# Side-chain swaps in a minibinder against RimO

A methionine sits in a loop of the target, followed directly by a glutamate, a tyrosine and an aspartate, so that greasy and acidic side chains lie close together. The target is ribosomal protein S12 methylthiotransferase RimO from a Clostridiales bacterium, and the sequence used may cover just one domain.

Target sequence: MFAYSKEEGTPAAIMSGQVAEEIKEERKNKIMQLQQEISLRKNQALIGKDFEVIIEKEIEPNLYEARSYRDVPEIDGIIYVKALASHNEGEFTKVTIKDAMEYDLLGDEII

Starting minibinder, 91 residues: QSELERIRELFQQLFSSGSAEQRWRRFRRFFRAMMRYARRQGQRGLNKKFRRFYVLHVAFEPDSEAGWRRAKRRFRRDLLPELRRFLRRQQ

Modelled complex:
């Protein structure tokens, strides 16, 4: 019986490979979770601040997807805007950030 | 400590009794957890559906009883079937 030889796909060798793969998956999940936590904290620091944004598209009446008009490392995702007026794609407007998610922001239009 | 186990727990508590404020807090907590989990699992379609629903019907809503009833009805109609299919696939 060669059940514990690692050289020929024995049960012991198969279990060793399964453990290594489980460890790799666990480490990947923890890294991704940490990245999400860091991203969220950076975005939460923006709550209450005002930004000028560029309207990209309308989702519903007075609700838009927008993004920062300059390259700011803290704002890499979509900014969802609850608007006070109708806007076209490419228009600038100002928002106050009201809430944050890991990769997106929520803002209320000001003015 | 499975994140899926936590999602199931949050879902089970979602429609528990309480004030409108407590029910809205559970709803937001569940959505945030679900979006975070779906993103990490590479479930881009599921993440997008939950994020769109959240932005449209939850994120900008005041903590009212009537608003919660509307959001709950929409959730049951539009997302609950897909959520149940997703959770079954994870077993």
């Amino acid at each position: 019986m060669f059940a514990y030889s690692k050289e020929e796909g024995t049960p012991a060798a198969i279990m060793s490979g399964q453990v290594a793969e489980e460890i790799k998956e666990e480490r990947k999940n923890k890294i991704m979770q940490l990245q999400q936590e860091i991203s969220l904290r950076k975005n939460q620091a923006l709550i209450g601040k005002d930004f000028e944004v560029i309207i990209e598209k309308e989702i519903e009446p007075n609700l838009y997807e927008a993004r920062s008009y300059r390259d700011v490392p803290e704002i890499d995702g979509i900014i969802y805007v609850k608007a006070l007026a109708s806007h076209n794609e490419g228009e600038f407007t100002k928002v106050t950030i009201k809430d944050a998610m890991e990769y997106d922001l929520l803002g209320d239009e000001i003015i | 400590q499975s994140e899926l186990e936590r999602i199931r727990e949050l879902f089970q508590q979602l429609f528990s009794s309480g004030s409108a404020e407590q029910r809205w807090r559970r709803f937001r907590r569940f959505f945030r957890a679900m979006m975070r989990y779906a993103r990490r699992q590479g479930q881009r379609g599921l993440n997008k559906k939950f994020r769109r629903f959240y932005v449209l019907h939850v994120a900008f809503e005041p903590d009212s009883e009537a608003g919660w009833r509307r959001a709950k009805r929409r959730f049951r109609r539009d997302l609950l079937p897909e959520l149940r299919r997703f959770l079954r696939r994870q077993q």

All structures and binding outcomes here came from prediction, not measurement.

In the starting model, the binder's helix 2 lay against the target's Met101 loop and a target helix bearing Gln36. Helix 3 and the following loop covered strand residues, including the target's Leu63, Tyr80 and Leu106. Each mutant was made from, and compared with, the best design so far, called the parent. Every swap refers to the binder.

## Helices 2 and 3

A38L was worth a look because it left predicted binding about where it was. Neither alanine nor leucine at this helix 2 position made steady contact with the target, so the extra hydrophobic bulk apparently had nothing to rest on. The parent was kept.

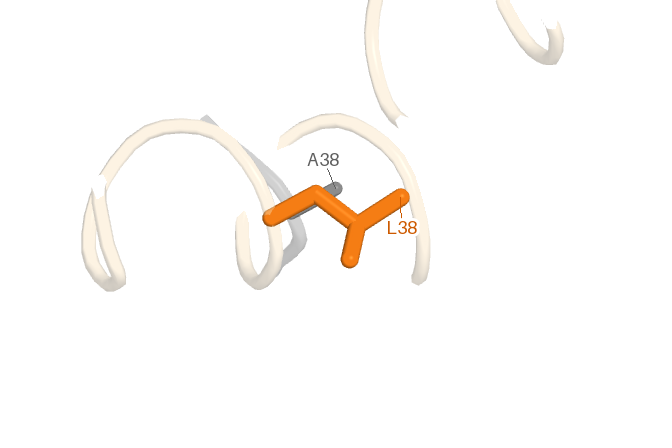
A38L, with no target residue near enough to draw; in the close-ups the old side chain is gray, the new one orange and target residues blue. Throughout, dashed lines are the polar contacts of just the one model drawn; the description keeps to bonds found in a majority of the models.

Once R52Y was in the sequence, predicted affinity was higher. Arg52, on helix 3, had only grazed the target's Ile59. The tyrosine packed against that isoleucine and hydrogen-bonded to the target's Glu65, while the binder's Leu56 gained contact with the target's Leu63. A ring tipped with a hydroxyl probably suited this mix of hydrophobic and acidic neighbours. R52Y was carried forward.

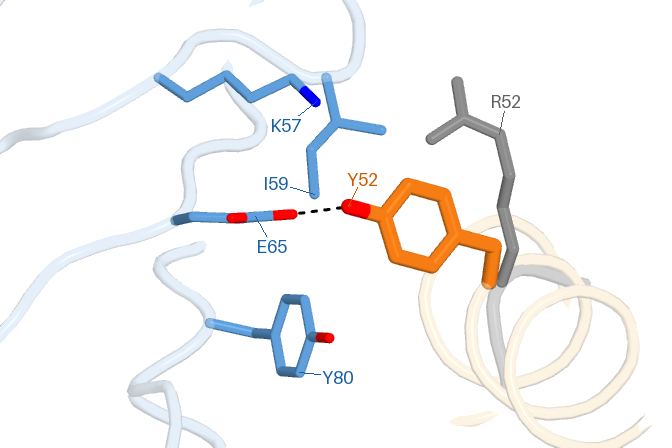
R52Y with target residues Lys57, Ile59, Glu65 and Tyr80.

Carrying R32Q, the binder was predicted to attach far less firmly. Arg32, on helix 2, had hydrogen-bonded to the backbone of the target's Ala100 and lain against Met101. Glutamine held neither contact. It can donate hydrogen bonds too, but it is shorter and uncharged, which may explain the loss. The swap was dropped.

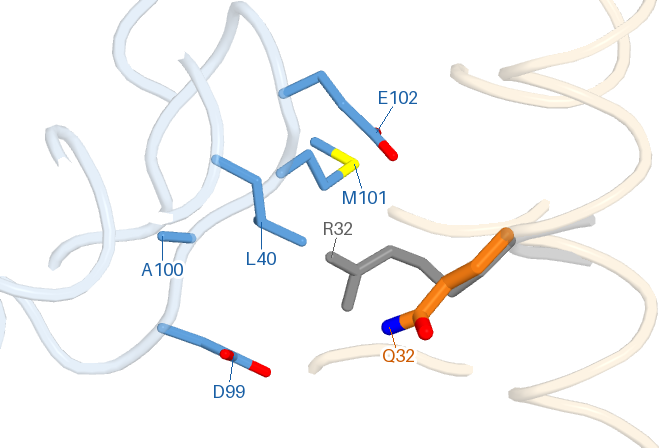
R32Q with target residues Leu40, Asp99, Ala100, Met101 and Glu102.

Variant R51K/L56V behaved as an improved binder in the model. On helix 3, Arg51 had packed against and hydrogen-bonded to the target's Tyr80, whereas lysine formed a salt bridge with the target's Asp104. Val56 kept the leucine's contacts with the target's Glu60 and Leu63 but not Ile59. The binder's Tyr52 moved its hydrogen bond from the target's Glu65 to Glu60, and its Met35 left the target's Met101. The new charge pair was a plausible source of the gain, but neither swap was tried alone. Both entered the parent.

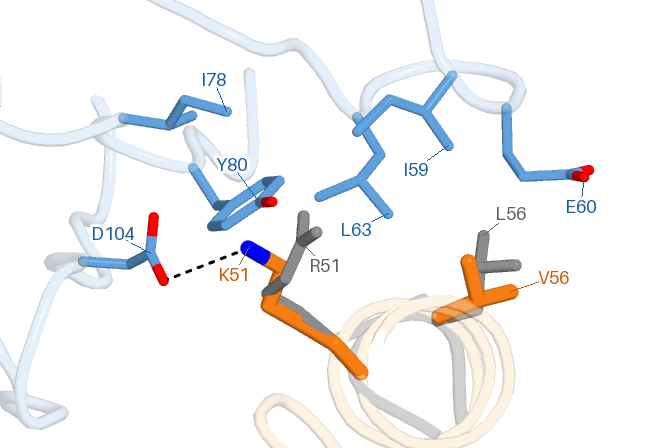
R51K/L56V with target residues Ile59, Glu60, Leu63, Ile78, Tyr80 and Asp104.

## The Met101 loop and the strands beside it

R36I deserved a look because it sharply impaired predicted binding. Arg36, on helix 2, had formed a salt bridge with the target's Glu102, packed against both Glu102 and Gln36, and made a backbone hydrogen bond to that glutamine. Isoleucine retained only the packing on Glu102. The binder's Arg32 gained a salt bridge with the target's Asp99 but left Met101, and its Arg40 lost the target's Gln33. A short, uncharged side chain seemed a poor partner for this polar patch, and the parent stayed.

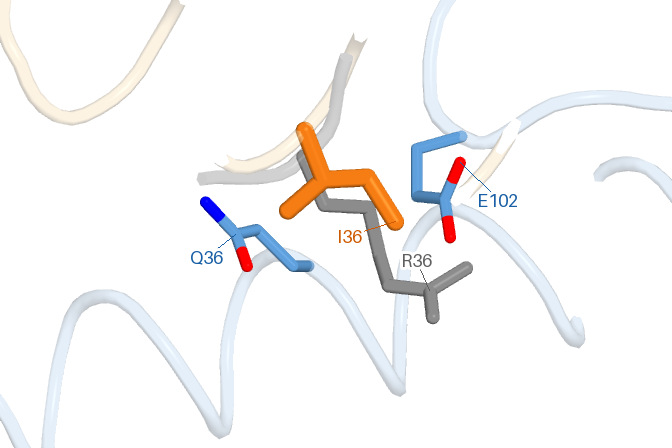
R36I with target residues Gln36 and Glu102.

With R36A/F60V in the sequence, computed affinity was much lower. Ala36 kept the backbone hydrogen bond to the target's Gln36 and still touched Glu102, but the salt bridge was gone. Phe60, in the loop after helix 3, had nestled among the target's Leu63, Lys82, Lys98 and Leu106; valine merely brushed Lys82. The binder's Arg32 also left the target's Ala100 and Met101 for Asp99, among other rearrangements. Either the lost charge or the lost ring could have been costly, and this mutant could not separate them. It was discarded.

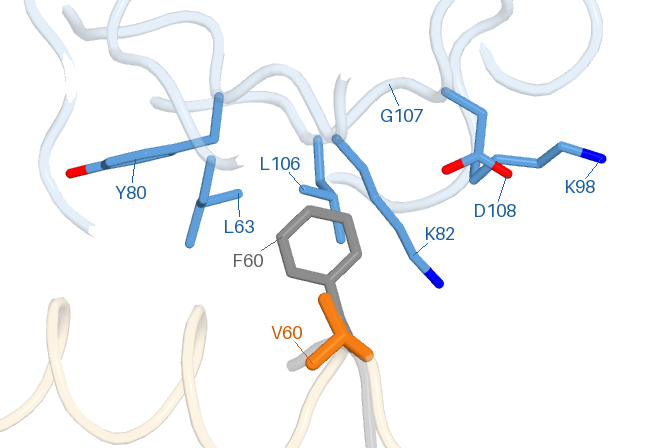
F60V with target residues Leu63, Tyr80, Lys82, Lys98, Leu106, Gly107 and Asp108.

The binder carrying R32Y was expected to hold the target less firmly. Tyrosine preserved the hydrogen bond to the target's Ala100 backbone and the packing on Met101, and added packing on Ala100 and a hydrogen bond to Asp99. It could not replace the salt bridge that Arg32 made with the target's Glu102 in this parent. Nearby contacts shifted too, with the binder's Met35 and Lys51 reaching Met101 as its Tyr54 withdrew. The result suggested that filling the site was not enough without the positive charge. Arg32 was retained.

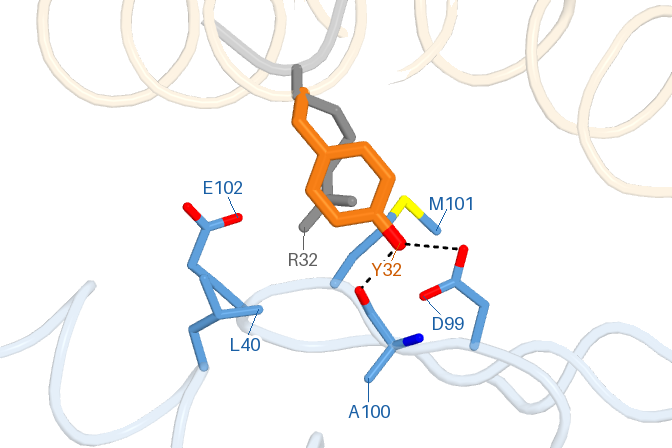
R32Y with target residues Leu40, Asp99, Ala100, Met101 and Glu102.

Variant A59R was modelled as a severely compromised binder. Ala59, in the loop after helix 3, had rested on the target's Leu106 and made a backbone hydrogen bond to Lys98. Arginine kept Leu106 and gained a salt bridge with the target's Asp99, and the binder's Lys51 picked up extra packing. However, the backbone bond disappeared and the binder's Phe60 lost the target's Lys98. The long side chain may have disturbed the close fit of the loop. The swap was not kept.

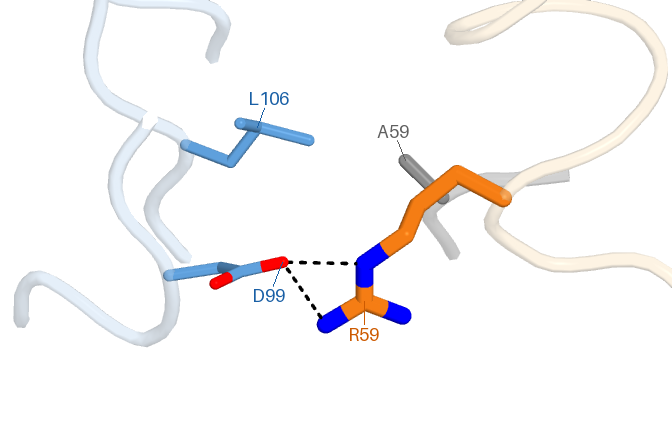
A59R with target residues Asp99 and Leu106.

## The interface rim and positions off the target

N47Y merited a look because it improved predicted binding. Asn47, on helix 3, had made no steady contact, and tyrosine only skimmed the target's Tyr103 and Asp104. The binder's Lys51 also gained a hydrogen bond to the target's Tyr80. The ring may have helped position that lysine, though such light contacts did not fully explain the gain. This mutant became the parent.

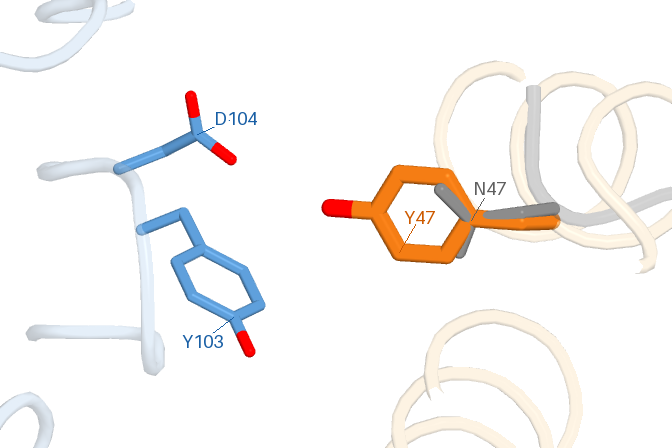
N47Y with target residues Tyr103 and Asp104.

Once H57N was introduced, predicted affinity was essentially unchanged. Although it followed Val56 on helix 3, position 57 did not steadily engage the target as either histidine or asparagine. The parent stood.

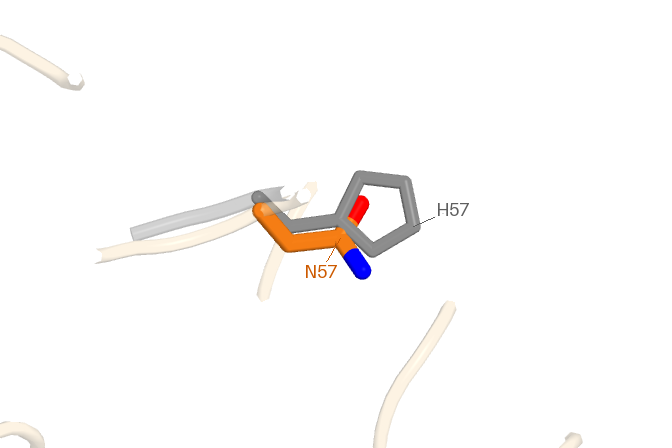
H57N, with no target residue close enough to draw.

Carrying W24F/G67S, the binder attached with about equal firmness in the prediction. Position 24 on helix 2 and position 67 on helix 4 lacked steady target contacts before and after. The backbone hydrogen bond from the binder's Ala59 to the target's Lys98 was lost without evident cost, so its loss alone probably did not account for A59R. Neither swap was adopted.

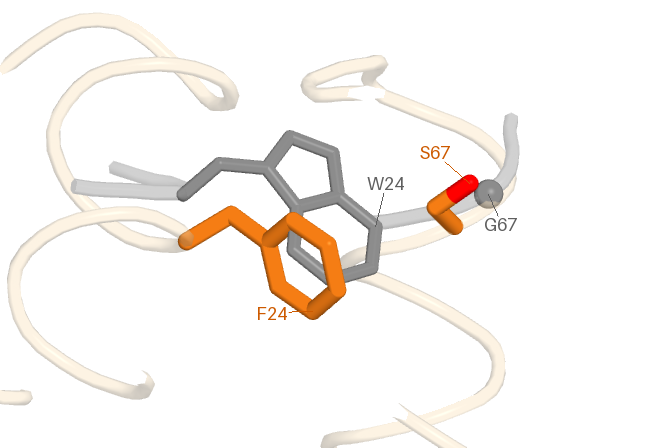
W24F/G67S, with no target residue in drawing range.

## Around the target's Glu102 and Asp104

Variant R32E behaved as a weaker binder in the model. Glutamate lost the arginine's hold on the target's Ala100, Met101 and Glu102 and made no steady contact of its own. A negative charge was presumably ill suited to a site offering a backbone carbonyl and another glutamate. The parent was unchanged.

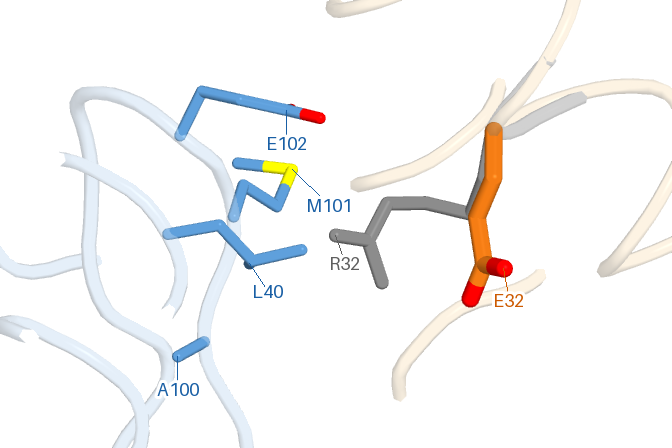
R32E with target residues Leu40, Ala100, Met101 and Glu102.

K48R was of interest because it hardly moved predicted binding. The swap preserved the charge at this helix 3 position, and neither side chain had a steady partner on the target. Lys48 stayed.

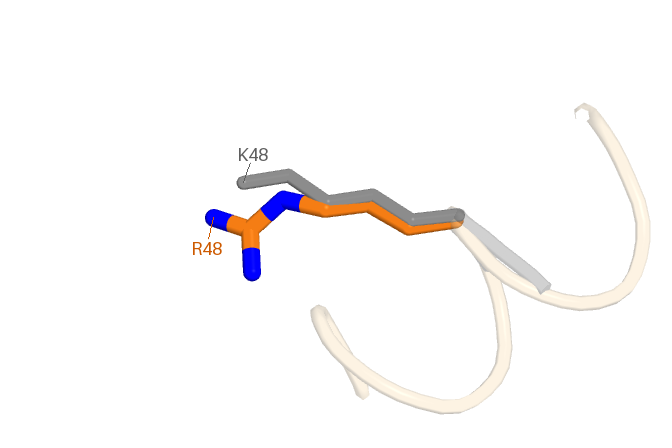
K48R, with no target residue near enough to show.

With R32N in place, expected affinity was lower. Asparagine made none of the arginine's contacts with the target's Ala100, Met101 or Glu102. Like glutamine earlier, it seemed to lack both the reach and the charge, and it was set aside.

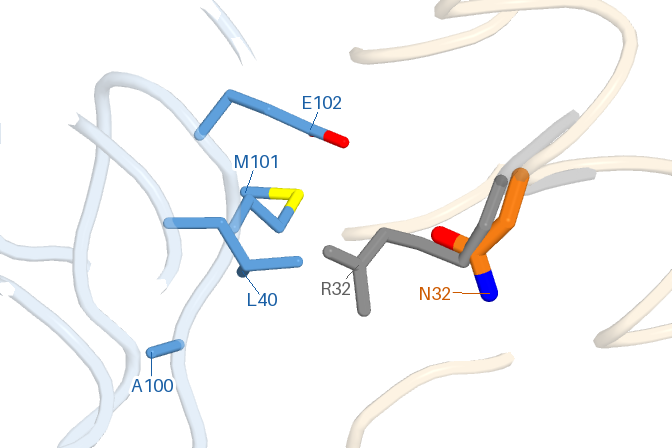
R32N with target residues Leu40, Ala100, Met101 and Glu102.

Carrying R32Q, now on the newer parent, the binder was again predicted to attach less firmly, though the drop was smaller than before. Glutamine once more found no steady contact in place of the arginine's hydrogen bond, packing and salt bridge. The swaps adopted in between had not made Arg32 dispensable, and it was kept.

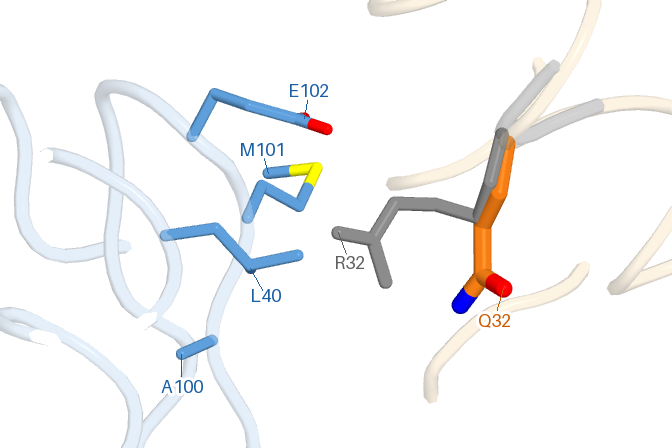
R32Q on the newer parent, with target residues Leu40, Ala100, Met101 and Glu102.

## The target's Leu63 patch and Tyr103

Variant V56I/F60E was computed to be a poorer binder. Ile56 still touched the target's Glu60 but lost Leu63. The glutamate replacing the binder's Phe60 gave up all of the ring's packing and sat near the like charge of the target's Asp108. The binder's Ala59 also lost the target's Lys98 and Leu106, and new contacts from its Glu3 and Tyr52 did not compensate. Repulsion and lost packing were likely causes, although the swaps were not tested separately. Both were dropped.

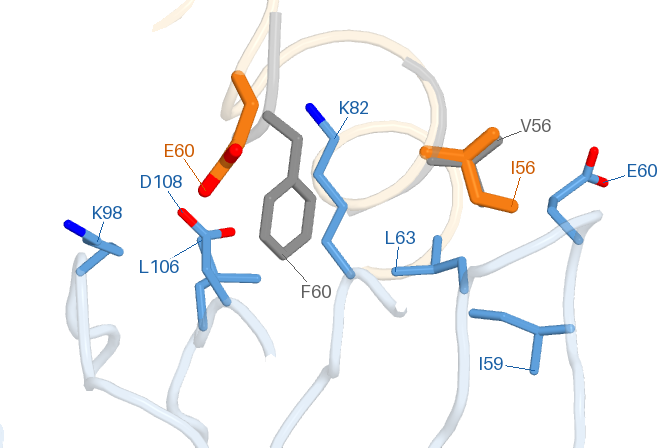
V56I/F60E with target residues Ile59, Glu60, Leu63, Lys82, Lys98, Leu106 and Asp108.

R39F was worth a look because predicted binding stayed roughly level. Arginine and phenylalanine at this helix 2 position both packed against the target's Tyr103, suggesting that the contact needed surface more than charge. The parent was retained.

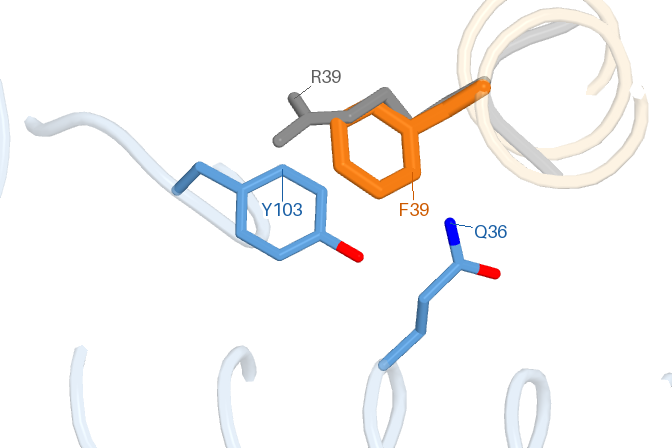
R39F with target residues Gln36 and Tyr103.

## What the predictions favor

The best design carried N47Y/R51K/R52Y/L56V, all on helix 3. It was predicted to bind far better than the starting design, and its interface was modelled with confidence.

Final sequence: QSELERIRELFQQLFSSGSAEQRWRRFRRFFRAMMRYARRQGQRGLYKKFKYFYVVHVAFEPDSEAGWRRAKRRFRRDLLPELRRFLRRQQ

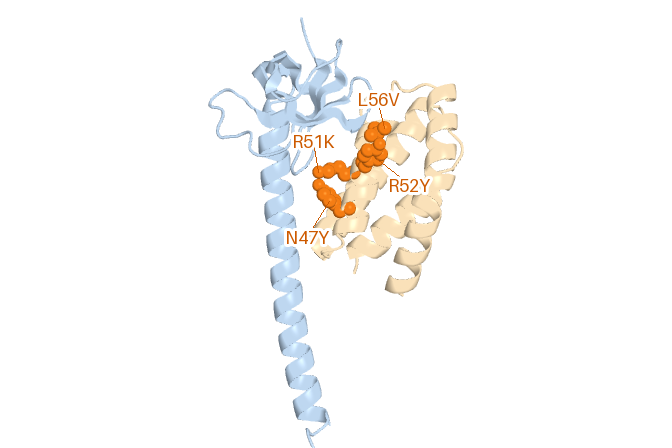
The final complex, with the target pale blue, the binder pale orange and side chains that differ from the start as orange spheres.

Against the target's Ala100 to Glu102 stretch, the predictions favored long, positive side chains at binder positions 32 and 36, where no replacement for arginine did as well. Position 39 accepted arginine or phenylalanine against the target's Tyr103. The binder's Arg40, Tyr54 and Val55 also lined the interface but were never varied.

On helix 3, the models preferred tyrosine at 52 against the target's Ile59 and tyrosine at 47 on the rim. They also favored Lys51 and Val56 as a pair, facing the target's Asp104 and Leu63 respectively. In the binder's loop, they favored a small residue at 59 and a large hydrophobic ring at 60, though position 60 was only changed alongside other swaps.

Swaps away from the target made little predicted difference. The changes to avoid were removing the positive charge at 32 or 36, putting a bulky side chain at 59, and probably shrinking position 60 or placing an acid there, near the target's Asp108.